Substitutions in a minibinder against a bacterial putative restriction endonuclease domain

The site posed a problem of mixed chemistry: a binder had to cover hydrophobic side chains on the target's strands while accommodating backbone polar groups and nearby charges of both signs. The target was a bacterial putative restriction endonuclease domain-containing protein, and the binder had 65 residues, with two helices joined by a loop.

Target sequence: MGRARTAAAPMPYERLMALPDNLVGEIVDGELYARPRPAGPRALVERSLDIELGGPFDKGRGGPGGWWILPEPELHFVRDVEVVVPDLAGWRRERMPAVPEDHRFEVVPDWVCEILSPNTAKKDRAIKLPLYARRGVGHAWLVDPQARILEGFELRDGSWLLLGIFKDDDPVRLAPFDAVAFSLAELWT

Starting binder: SRKELEEKLAATQKSLAYLIEIFNKLFKGDDDDFDEPEKDAKKFYKKQIKLFKKEIKELKEKLGQ

All structures and outcomes came from computational prediction, and none was confirmed by experiment. Each mutant was built from and compared with the incumbent, the best design up to that point. Substitutions always refer to the binder.

1. Scoring F44I+Q48L suggested far poorer binding. In the binder's second helix, F44 had rested against target F153 and W160, and Q48 against target L162. The mutant could not be placed reliably. Loss of aromatic packing was a plausible cause, but the two substitutions could not be judged separately.

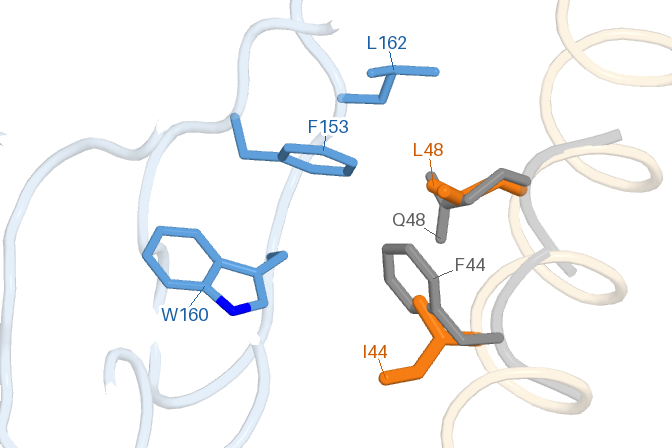
F44I+Q48L beside target F153, W160 and L162, with old side chains gray, new ones orange and target residues blue. The close-ups each come from a single predicted structure, whose polar contacts are dashed; only those that persist from model to model count as bonds in the text.

2. I called E55R a big winner for predicted binding. E55, in the second helix, had made no lasting contact, whereas arginine hydrogen-bonded to the backbone of target L162. Its length and donor groups probably let it reach a carbonyl that glutamate could not use. This mutant became the incumbent.

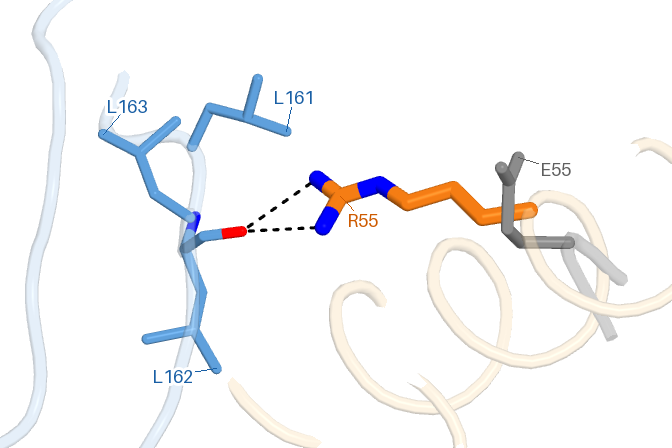
E55R with target L161, L162 and L163.

3. With S15D+F34Y present, the binder's hold was predicted to loosen greatly. S15, in the first helix, had hydrogen-bonded to the backbone of target I165; aspartate only grazed that strand, and binder Q48 and R55 lost their bonds to the target L162 backbone. Either ring at loop position 34 lay against target K122, so I suspected the new carboxylate, though it was not tested alone.

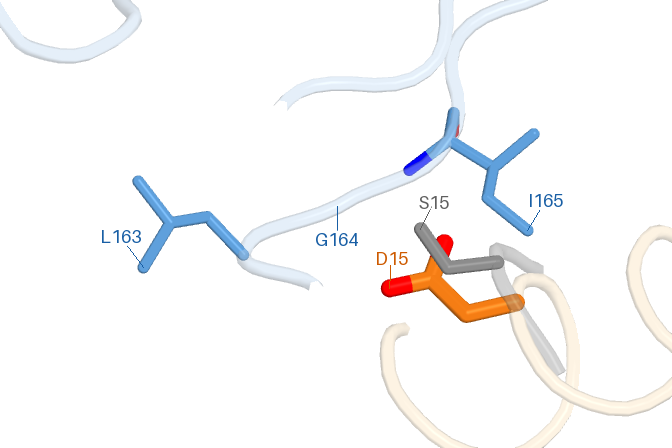
S15D with target L163, G164 and I165.

4. Under I22Q, modelled binding was far worse. I22, in the first helix, had nestled among target I149, E151 and I165, and the mutant gave no dependable pose. A polar amide probably suited this largely hydrophobic patch poorly.

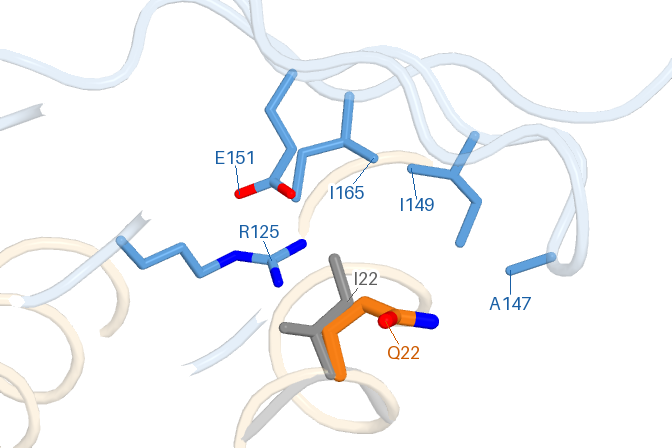
I22Q laid onto the earlier pose, with target R125, A147, I149, E151 and I165.

5. Given E38D, the model expected greatly diminished binding. E38, in the second helix, had leaned on target K122, while aspartate made no consistent contact. The charge was unchanged, which pointed to the shorter side chain, although that lost contact seemed a thin explanation for so large a drop.

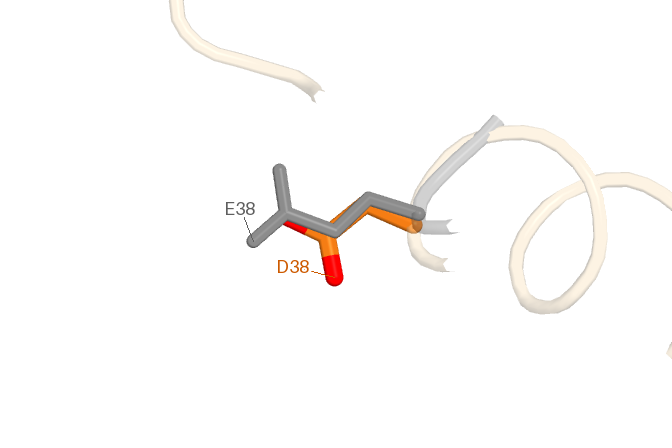
E38D, with the old binder laid onto the new pose and no target residue near enough to draw.

6. Scoring S15Y+F27E suggested much poorer binding. Tyrosine lay on target G164 and I165 without serine's backbone hydrogen bond, and glutamate gave up the contact between first-helix F27 and target K122. Binder I22 also came away from target I165, and binder Q48 from target L162. The bulky tyrosine may have wedged the surfaces apart, but either substitution could have contributed.

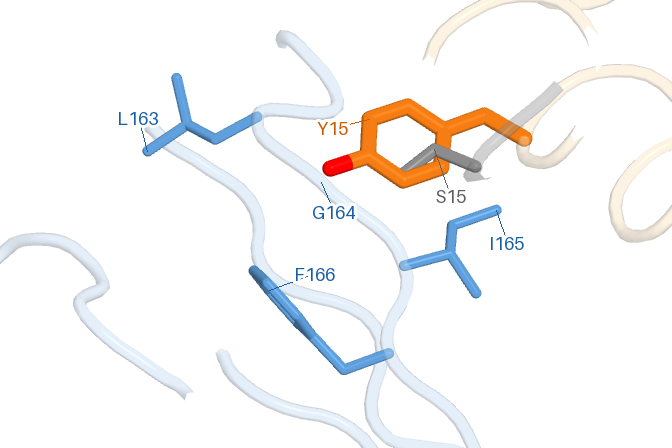
S15Y with target L163, G164, I165 and F166.

7. I judged Y18H a loser for predicted binding. Like tyrosine, histidine at this first-helix position lay across target I165, F166 and K167 and hydrogen-bonded to target D170. The contacts therefore did not explain the decline.

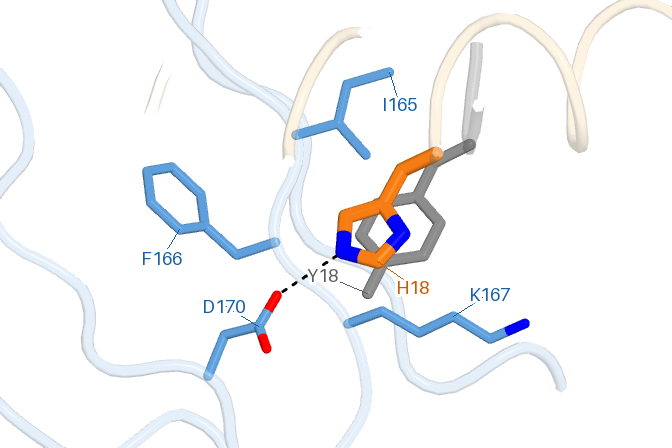
Y18H with target I165, F166, K167 and D170.

8. Provided Y18R+L26E was present, the binder's hold was expected to tighten. Arginine gave up target F166 but kept I165 and K167, hydrogen-bonded to the I165 backbone and formed a salt bridge with target D170, which binder K14 lost. Further along the first helix, L26 had rested on target K122 and R125; glutamate formed a salt bridge with R125. Binder K25 also paired with target D144, while binder F27 and P37 gained packing on target R125 and I127, respectively. Better charge matching probably helped, though neither substitution could take sole credit. Both joined E55R in the new incumbent.

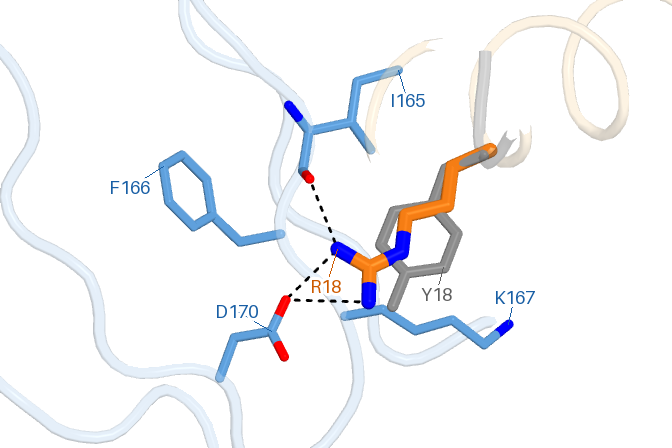
Y18R with target I165, F166, K167 and D170.

9. Under A11Q, computed binding was essentially unaffected. A11, in the first helix, had no stable partner; glutamine hydrogen-bonded to the target I165 backbone and touched target F166. The cost of ordering and desolvating a flexible amide may have offset these gains. The incumbent kept alanine.

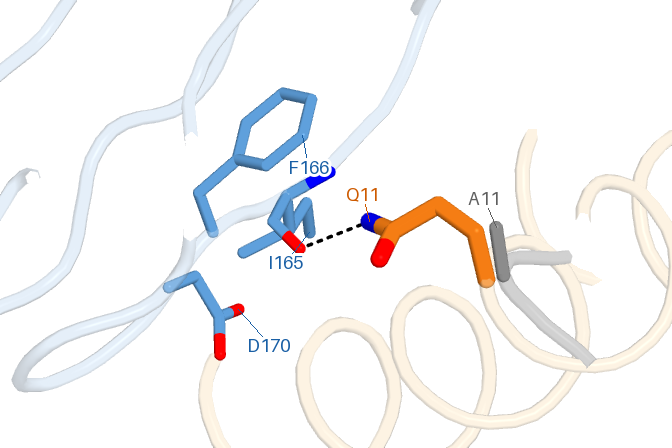
A11Q with target I165, F166 and D170.

10. Given E38Q, the model expected roughly unaltered binding. Both side chains only brushed target K122 and A126, although binder I22 lost its packing on target I165. In this incumbent, the negative charge at position 38 appeared dispensable. The substitution was not carried forward.

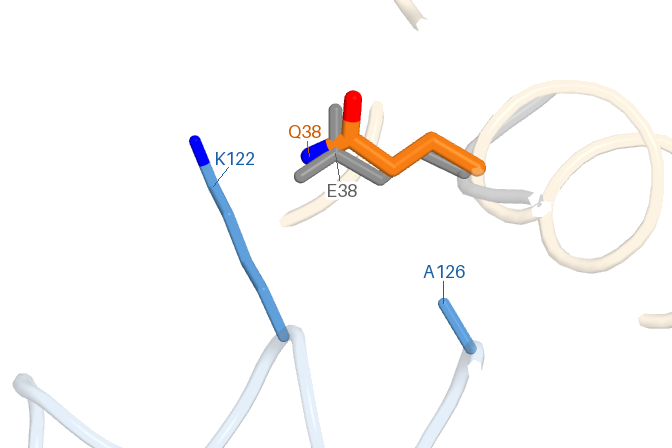
E38Q with target K122 and A126.

11. Scoring G29P+E38D suggested poorer binding. Loop position 29 had no steady target contact before or after. Aspartate now packed against target K122 and formed a salt bridge with it, but binder K25, F27 and P37 lost their respective contacts with target D144, R125 and I127. Proline may have reshaped the loop; aspartate, a poorer helix former than glutamate or glutamine, had also been unfavorable alone.

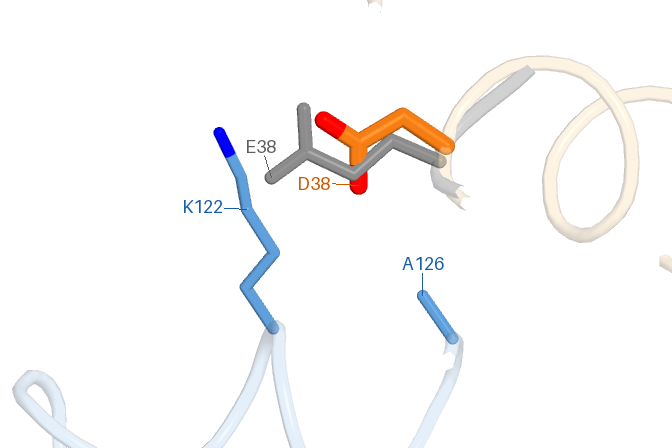
E38D with target K122 and A126.

12. I called F34W about neutral for predicted binding. The loop phenylalanine had scarcely reached target K122, and tryptophan found no regular partner, suggesting a peripheral position. Packing of binder I22 on target I165 and binder P37 on target I127 lapsed at little apparent cost. The incumbent stood.

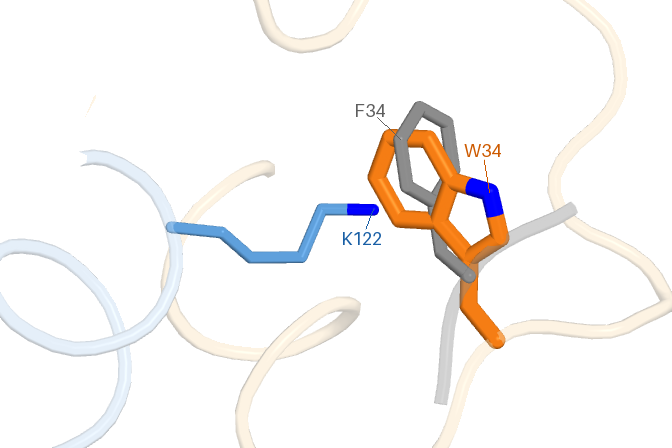
F34W with target K122.

13. With L19R present, the modelled hold loosened sharply. Arginine still lay against target L162 and I165, as this first-helix leucine had, but binder S15 lost its hydrogen bond to the target I165 backbone. A long, charged side chain was probably costly to bury here and may have disturbed its neighbor.

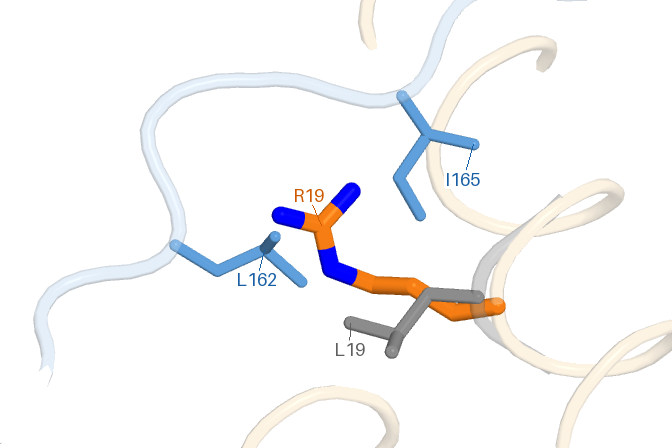
L19R with target L162 and I165.

14. Under L19F+Y45D, predicted binding was far worse. L19 had covered target L162 and I165, while second-helix Y45 had packed against target R125 and hydrogen-bonded to both R125 and E151. No trustworthy pose emerged. Aspartate was probably too short to replace tyrosine and might have repelled target E151, but crowding by phenylalanine was also possible.

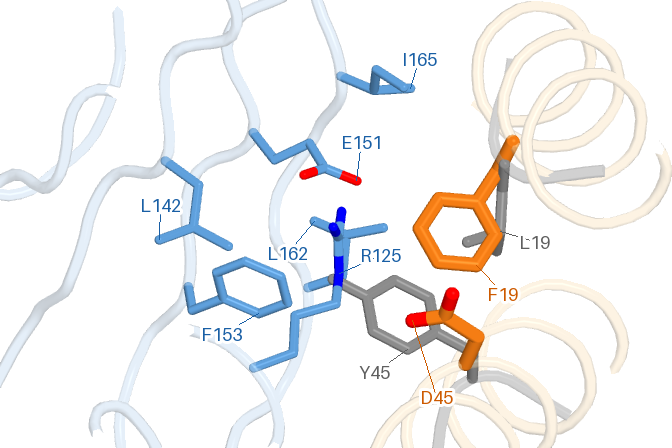
L19F+Y45D with target R125, L142, E151, F153, L162 and I165.

15. Given F44I+F52R, the model expected severely diminished binding. Isoleucine lost the packing of F44 on target F153 and W160, and arginine merely skimmed target L162, where second-helix F52 had sat. Binder S15 lost its backbone bond to target I165, and binder Q48 its packing on target L162. Binder K25 gained a hydrogen bond to target Q146, but binder E26 approached the like-charged target D144. Both mutants containing F44I fared very badly, which implicated the missing ring without isolating it.

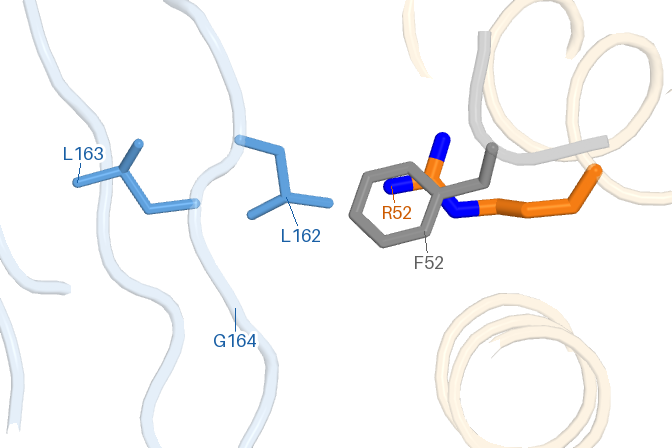
F52R with target L162, L163 and G164.

16. Scoring L19F+F34Y suggested far poorer binding. The binder adopted a different pose, with position 19 moving from target L162 and I165 to target F153 and W160. Position 34 still only grazed target K122. Since tryptophan had been tolerated there, the likelier cause was that phenylalanine did not fit leucine's place.

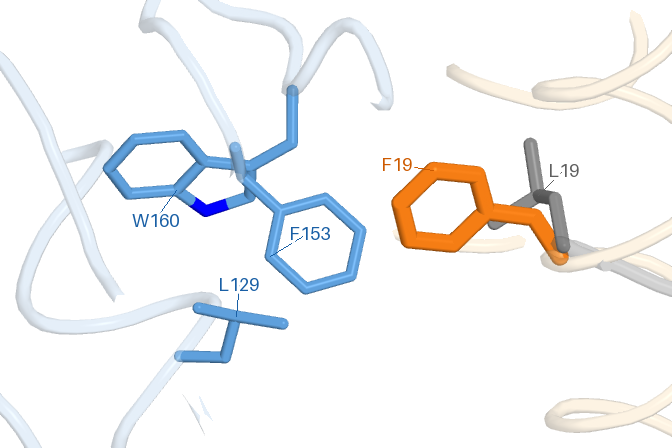
L19F, with the old binder laid onto the new pose, beside target L129, F153 and W160.

17. I rated I22H a heavy loser for predicted binding. Histidine kept contact with target I149 and I165 but left E151. Binder K14 regained its salt bridge to target D170, and binder Y45 packed on target E151. However, the hydrogen bond from binder R18 and the packing from binder L19 to target I165 both disappeared, as did the bridge from binder K25 to target D144. As with glutamine, a more polar, differently shaped side chain seemed a poor replacement for isoleucine.

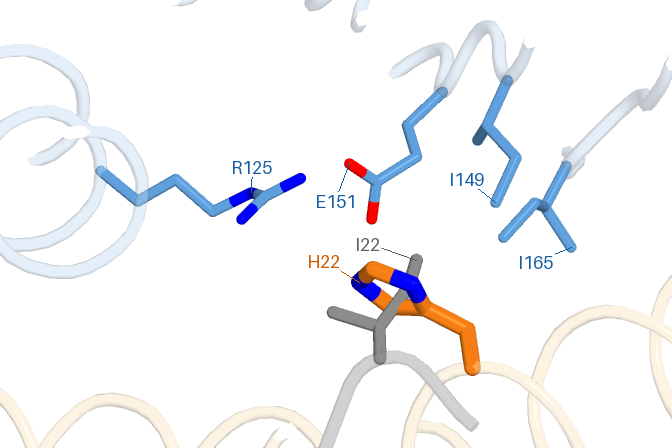
I22H with target R125, I149, E151 and I165.

The best design overall was mutant 8, carrying Y18R+L26E+E55R. It was predicted to bind far better than the starting binder, and its interface was modelled with confidence.

Final binder: SRKELEEKLAATQKSLARLIEIFNKEFKGDDDDFDEPEKDAKKFYKKQIKLFKKRIKELKEKLGQ

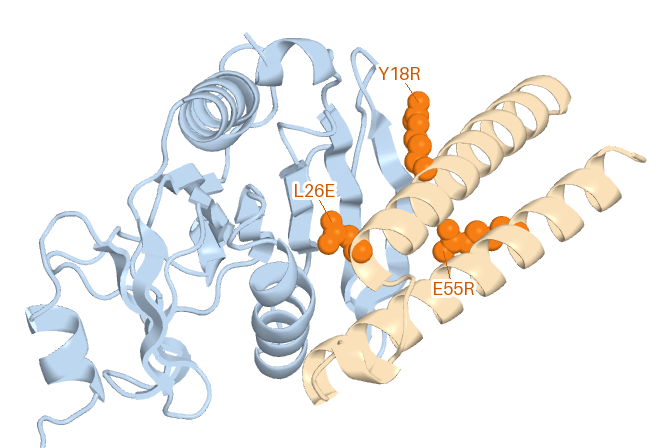
The whole final complex, with the target pale blue, the binder pale orange and the side chains that differ from the start as orange spheres.

For this target, the predictions favored a closely fitted hydrophobic center. On the binder's first helix, that meant aliphatic L19 against target L162 and I165, and I22 against target I149, E151 and I165. On the second, it meant F44 on target F153 and W160, F52 on target L162, and Y45 linking target R125 and E151, although these aromatics were only ever changed alongside another residue.

Around that center, the predictions favored hydrogen bonds to the target's strand backbone: from a small serine at binder position 15 and arginine at 18 to I165, and from glutamine at 48 and arginine at 55 to L162. They also favored complementary charges, with binder R18, K25 and E26 facing target D170, D144 and R125, respectively.

They disfavored arginine at binder position 19, polar residues at 22, histidine at 18 and aspartate at 38. Paired substitutions further cautioned against bulk or negative charge at 15, a ring at 19 and removal of the second helix's interface aromatics. A new hydrogen bond or salt bridge did not by itself ensure better predicted binding, particularly when contacts were lost elsewhere.